# A helical minibinder on ribosomal RNA large subunit methyltransferase H

We start with a 66-residue minibinder that lays two helices against ribosomal RNA large subunit methyltransferase H from an Acidobacteriota bacterium. The structures are computed, and every effect on binding described here is a prediction, never a measurement.

Target: MKLRVLWIAPKSRSKEPAYDALTREYASRISKYQSIEASDLHNESSLLKLLEQSAGRTKPLLVLLDNRGKDITSEQFADFIESQHSADVQQLIFAIGPADGFSDAARRAASRILSFGKMTLPHELARVVLLEQIYRAFTIIRKHPYHCGHSSISRGLISPK

Starting binder: SENAELARSLIRAYTVISRLIRKAEKNGKLKQLAEILKRIRDDVAELIPITMEKLEEEIRNGGHHN

Predicted complex (target, then binder):
């Protein structure tokens, strides 16, 4: 399974190297568990075109991150990702819309619309928060202490094996 | 760098506090705790752009990415 994290960003915006640096760091951490690409798209039409170009294989599974989506816990998100891997999903796409949100057309094309709760951060941080949540999901699946903070459970004095 | 570590730590704190808020809201008996946690989350959220600006300056001045 290949992961893609896509966000809508007009090309006229100045580059933001700090956001790019954090994006690369979380993508690097995730890549130890799963193949991942993280990039921007100019507009929503580019996202819809990606879905149309999937002819000949199963369509990518599109997940929109939207405040009107279903509220989901980190544990439920980990279960969701694991379920898609078990179902032989070839490509799992997480998409973040512009600050105004997604159109009805994008929402109709989506397989799921999810929310991690109300975002109180600047919209430009939404992709970094999403990547942190994806990383956390893989740490839950692999029982890494990042989520629970108990490194001794997996490698230390209290190993159940 | 120190600025990148601080930014990641504040983002992690924001997401952890957000998770605690959801748990407290799900338990109707913890409404006051949820409101306190929201204030803390909002304060952390105000710090993140400040640390991102410092990281931007570091990168523009040829700061290390290692």
């Amino acid at each position: 399974m290949k992961l893609r994290v896509l966000w809508i960003a007009p090309k006229s915006r100045s580059k933001e190297p700090a956001y790019d640096a954090l994006t690369r760091e979380y993508a690097s951490r995730i890549s130890k568990y799963q193949s991942i690409e993280a990039s921007d798209l100019h507009n929503e039409s580019s996202l819809l075109k990606l879905l149309e170009q999937s002819a000949g294989r199963t369509k990518p599974l599109l997940v929109l991150l939207d405040n009107r989506g279903k509220d989901i816990t980190s544990e439920q998100f980990a279960d969701f990702i694991e379920s898609q891997h078990s179902a032989d999903v070839q490509q799992l796409i997480f998409a973040i819309g512009p600050a105004d949100g997604f159109s009805d057309a994008a929402r109709r094309a989506a397989s799921r619309i999810l929310s991690f709760g109300k975002m109180t951060l600047p919209h430009e941080l939404a992709r970094v928060v999403l990547l942190e949540q994806i990383y956390r999901a893989f740490t839950i699946i692999r029982k890494h202490p990042y989520h629970c903070g108990h490194s001794s459970i997996s490698r230390g004095l209290i190993s159940p094996k | 760098s120190e600025n990148a570590e601080l930014a990641r730590s504040l983002i992690r704190a924001y997401t952890v506090i957000s998770r605690l808020i959801r748990k407290a809201e799900k338990n109707g008996k913890l409404k006051q705790l949820a409101e306190i946690l929201k204030r803390i989350r909002d304060d952390v959220a105000e710090l993140i752009p400040i640390t991102m600006e410092k990281l931007e300056e570091e990168i523009r001045n040829g700061g290390h990415h290692n």

The binder's first helix reaches from the target's L22 and Y26, past E132, to E75 and H147. Its second helix covers the target's P17, A18, L121 and L125. Each variant is built on the best design so far, the baseline, and compared with it.

## Along both helices

We begin with R19E+R41I+L55I+I59H. The binder's R19 forms a salt bridge with the target's E75 and touches H147, while R41 grazes the target's K118 and T120. Binder residues L55 and I59 cover the target's P17, A18 and L22. This variant is predicted to impair binding. E19 hydrogen-bonds to the target's S74 but sits near the like charge of E75, I55 loses the target's L22, and I41 and H59 make no steady contact. Any of these could contribute.

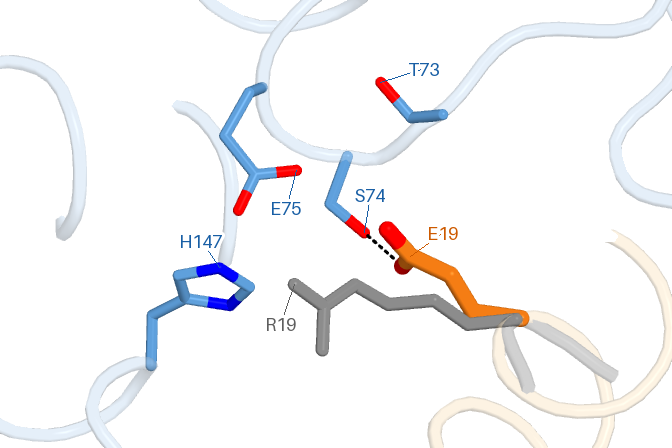
R19E near the target's T73, S74, E75 and H147, with the old side chain gray, the new one orange and target residues blue. In every panel, a dashed line is a polar contact in that particular model; the discussion ignores those that don't recur across predictions.

Next comes D42P+A45K+I48V+E56I. The binder's D42 brushes the target's T120, A45 and I48 rest on L121, I48 also meets L125, and E56 hydrogen-bonds to the backbone of the target's A18. Predicted affinity is far lower, and no reliable pose emerges. Proline may disturb the helix, and isoleucine cannot make glutamate's side-chain hydrogen bonds, but we cannot separate the causes.

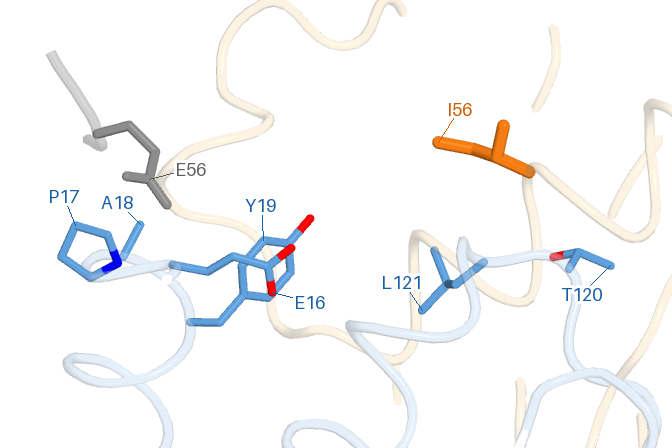
E56I, overlaid on the earlier design's pose, with the target's E16, P17, A18, Y19, T120 and L121.

## The first helix

R8M replaces an arginine that lies against the target's L22, E25 and Y26, close to the positive R29. It is predicted to be helpful and becomes the baseline. Methionine keeps that packing, and probably benefits from shedding the like charge.

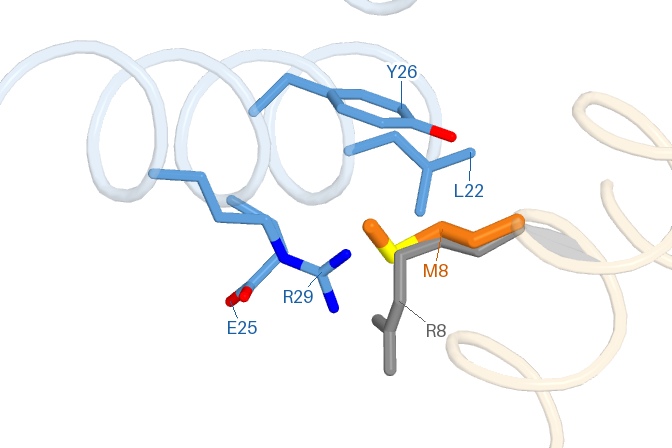
R8M among the target's L22, E25, Y26 and R29.

With R19H+I59S, we change the binder's salt-bridge partner for the target's E75 and the isoleucine covering the target's P17 and A18. The pair scores below the baseline. H19 keeps a hydrogen bond to E75, and S59 reaches only P17. The lost salt bridge or the reduced nonpolar cover could be responsible.

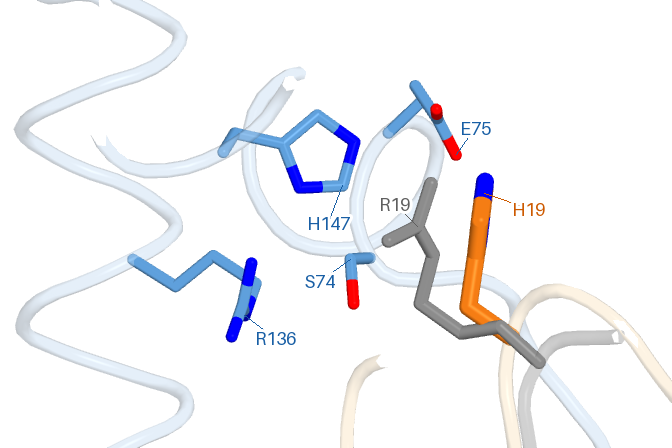
R19H beside the target's S74, E75, R136 and H147.

The binder's R12 sits near the target's positive R136, lies against Y146 and hydrogen-bonds to its backbone. R12L is predicted to be harmful. Leucine scarcely reaches these residues, which suggests that arginine's length and hydrogen bond outweigh the repulsion.

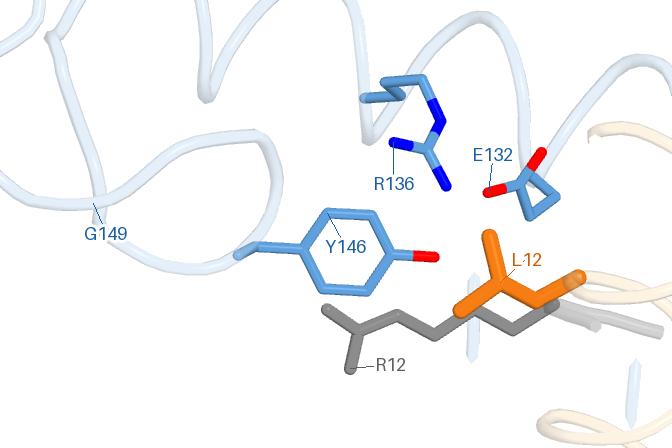
R12L with the target's E132, R136, Y146 and G149.

M8F puts an aromatic ring where methionine meets the target's L22, E25 and Y26. It scores far below the baseline, with no dependable pose. A rigid ring may not fit where a flexible chain does.

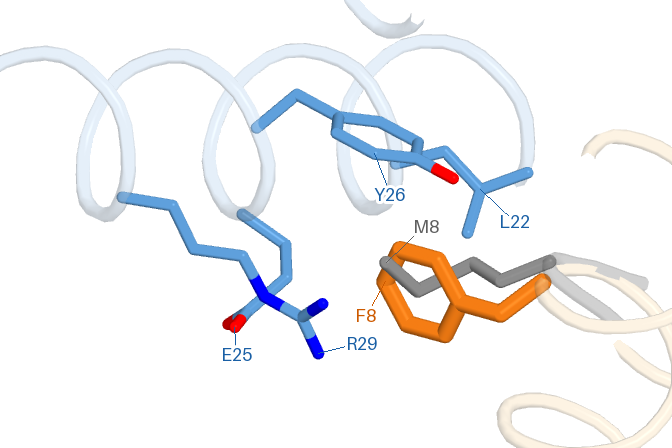
M8F with the target's L22, E25, Y26 and R29.

## Around the target's A18 and S74

In V16E+L55Y, the binder's valine only skims the target's R136, and its leucine contacts the target's A18 and L22. The pair is predicted to improve binding, so we keep both. The pose shifts, Y55 adds the target's A21 to its contacts, and the binder's E16 just brushes the target's S74. Broader cover by tyrosine is a plausible reason, though neither replacement is tested alone.

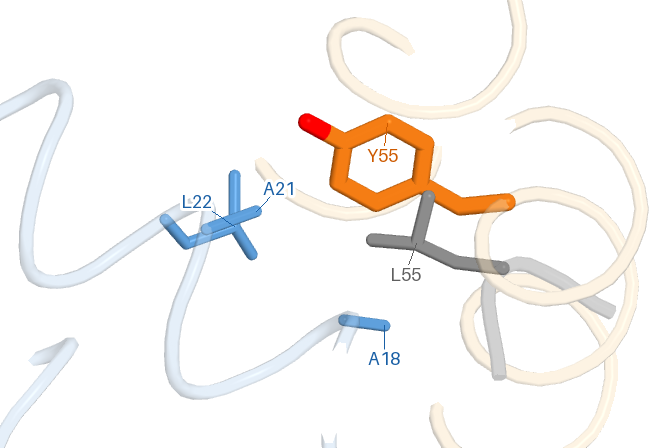
L55Y against the target's A18, A21 and L22.

In this pose, the binder's R19 touches the target's T73 and F116 and hydrogen-bonds to I72, S74 and Q133. R19D reverses its charge. Predicted affinity is higher, and this is our new baseline. The pose moves again, and D19 hydrogen-bonds to both the side chain and backbone of the target's S74, despite the nearby E75. The binder's R12 also regains a bond to the backbone of the target's Y146, lost in the previous shift. A short acceptor seems to suit this spot.

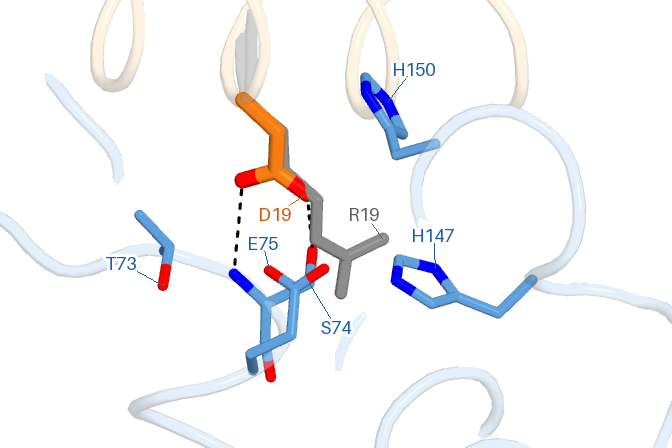
R19D, with the old binder overlaid on the new pose, near the target's T73, S74, E75, H147 and H150.

## Facing the target's E132 and R136

T15K replaces a threonine that hydrogen-bonds to the target's E132 and R136 and touches Q133. It is predicted to be very harmful. Lysine lies against the target's F116 and Q133 without those bonds, and is probably too long for the site.

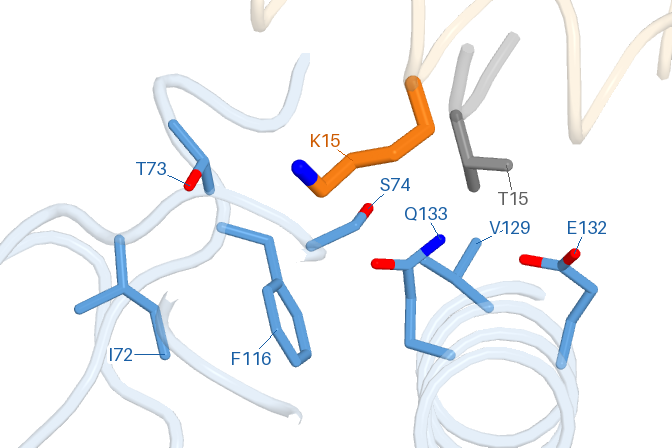
T15K among the target's I72, T73, S74, F116, V129, E132 and Q133.

Y14L+T15N changes the same threonine, along with the binder tyrosine resting on the target's L121. This variant scores above the baseline and takes its place. L14 contacts the target's M119, while N15 hydrogen-bonds to the target's E132, Q133 and the backbone of V129. A compact amide can both donate and accept hydrogen bonds, which may suit this polar cluster.

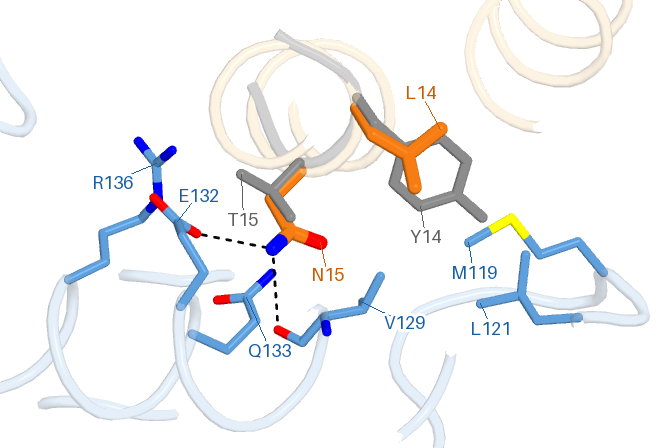
T15N and Y14L with the target's M119, L121, V129, E132, Q133 and R136.

By now the binder's E16 forms a salt bridge with the target's R136. E16F is predicted to be harmless but brings no gain, so the glutamate stays. Phenylalanine only grazes the target's R136 and H147, suggesting that the bridge is dispensable.

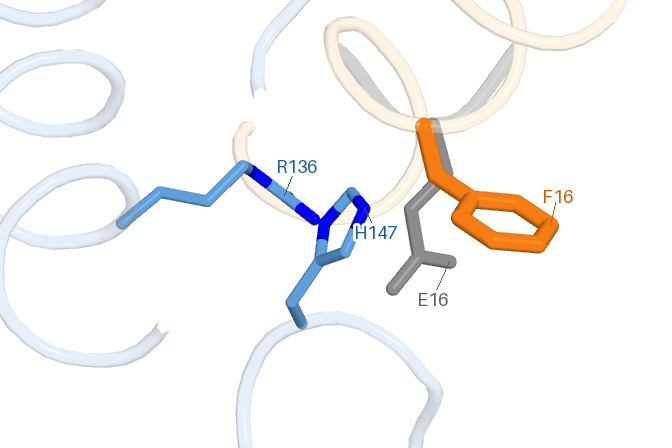
E16F near the target's R136 and H147.

E16V+R41A removes that bridge and shortens the binder arginine touching the target's M119. Predicted affinity is lower. V16 hardly meets the target's R136, A41 still reaches M119, and the binder's R12 loses its hydrogen bonds to the target's R136 and Y146. Since E16F gives up the bridge without cost, the disturbance at R12 or the shorter residue 41 seems a likelier cause.

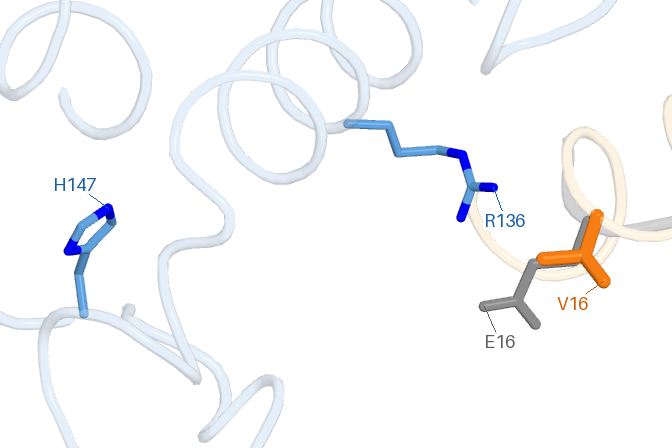
E16V near the target's R136 and H147.

## The target's surface from P17 to Y26

M8T+Y55M alters the binder's methionine on the target's L22, E25 and Y26 and its tyrosine on the target's A18, A21 and L22. The combination is predicted to impair binding. T8 retains only Y26, and M55 loses A21, so thinner packing is a likely explanation.

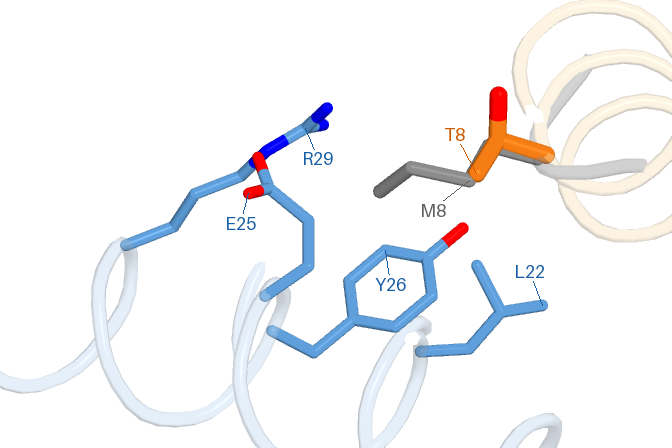
M8T with the target's L22, E25, Y26 and R29.

Now take P49Q+M52A+E56S+H65P. The binder's P49 skims the target's Y19 and L125, and M52 covers the target's A18, Y19 and L22. E56 touches the target's P17 and bonds to the backbone of A18, while H65 has no steady partner. The set is predicted to be helpful, and we carry it forward. Q49 packs against the target's P122 and L125, A52 keeps only Y19, and P65 stays out of contact. S56 preserves the A18 bond and adds one to the target's E16. Smaller side chains and the removal of a helical proline may let the helix settle, but no single replacement can take the credit.

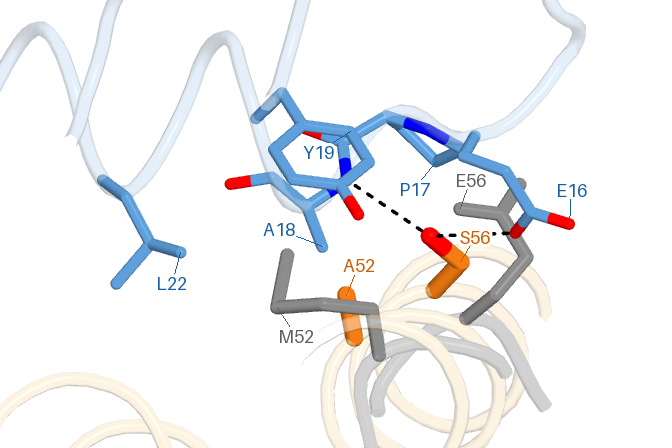
E56S and M52A with the target's E16, P17, A18, Y19 and L22.

## The polar contacts and the target's M119

R12H+E16A+D19E+R60V changes the binder's partners for the target's Y146, R136 and S74, plus R60, which bonds to the target's K15 backbone and forms a salt bridge with the target's E16. It scores below the baseline. H12 bonds to the target's E132 and R136 but loses Y146, E19 keeps the S74 bonds, and A16 and V60 scarcely touch the target. Losing the arginines' contacts may matter, though the effects are entangled.

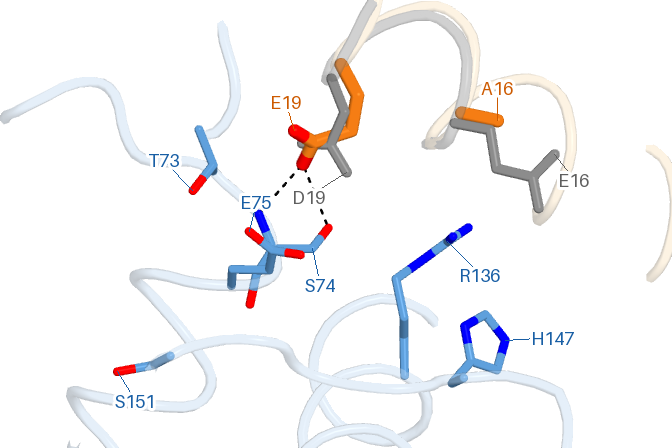
D19E and E16A near the target's T73, S74, E75, R136, H147 and S151.

L14Y restores tyrosine where the binder's leucine touches the target's M119 and V129. Predicted affinity is essentially unchanged, and leucine stays. Tyrosine keeps V129 and trades M119 for L121. This tolerance suggests that T15N drives the earlier gain from Y14L+T15N.

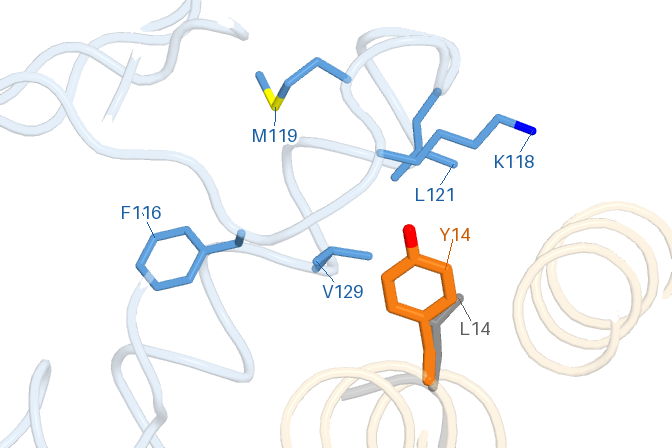
L14Y with the target's F116, K118, M119, L121 and V129.

## What this target wants

The best design carries R8M+Y14L+T15N+V16E+R19D+P49Q+M52A+L55Y+E56S+H65P. It scores far above the start, and its interface is predicted with confidence.

Final binder: SENAELAMSLIRALNEISDLIRKAEKNGKLKQLAEILKRIRDDVAELIQITAEKYSEEIRNGGHPN

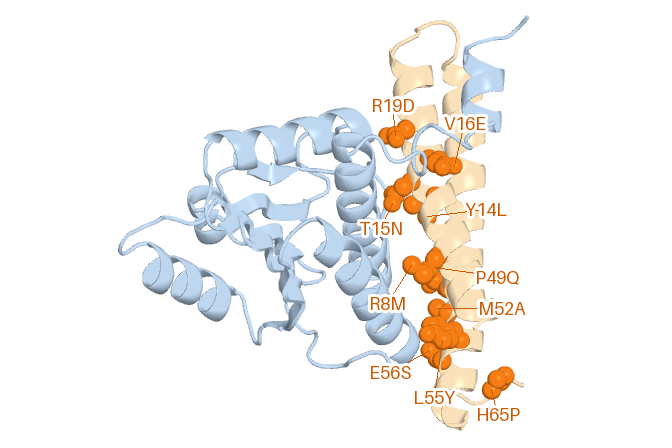
The final complex, with the target pale blue, the binder pale orange and side chains that differ from the start as orange spheres.

On the binder's first helix, the predictions favor flexible, uncharged methionine at 8 against the target's L22 and Y26, and arginine at 12 reaching the target's Y146. They favor a compact hydrogen-bonding residue at 15, preferably asparagine, for the target's E132 and Q133, and aspartate at 19 for the target's S74. Binder position 14 accepts leucine or tyrosine, and 16 accepts glutamate or phenylalanine.

On the second helix, the evidence comes from combined replacements. It favors glutamine at 49, alanine at 52, tyrosine at 55 and serine at 56, with I59 and R60 retained beside the target's P17.

The predictions argue most clearly against phenylalanine at binder position 8, lysine at 15 and leucine at 12. They also suggest that fit and hydrogen bonding can outweigh a nearby like charge, as with the binder's R12 and D19.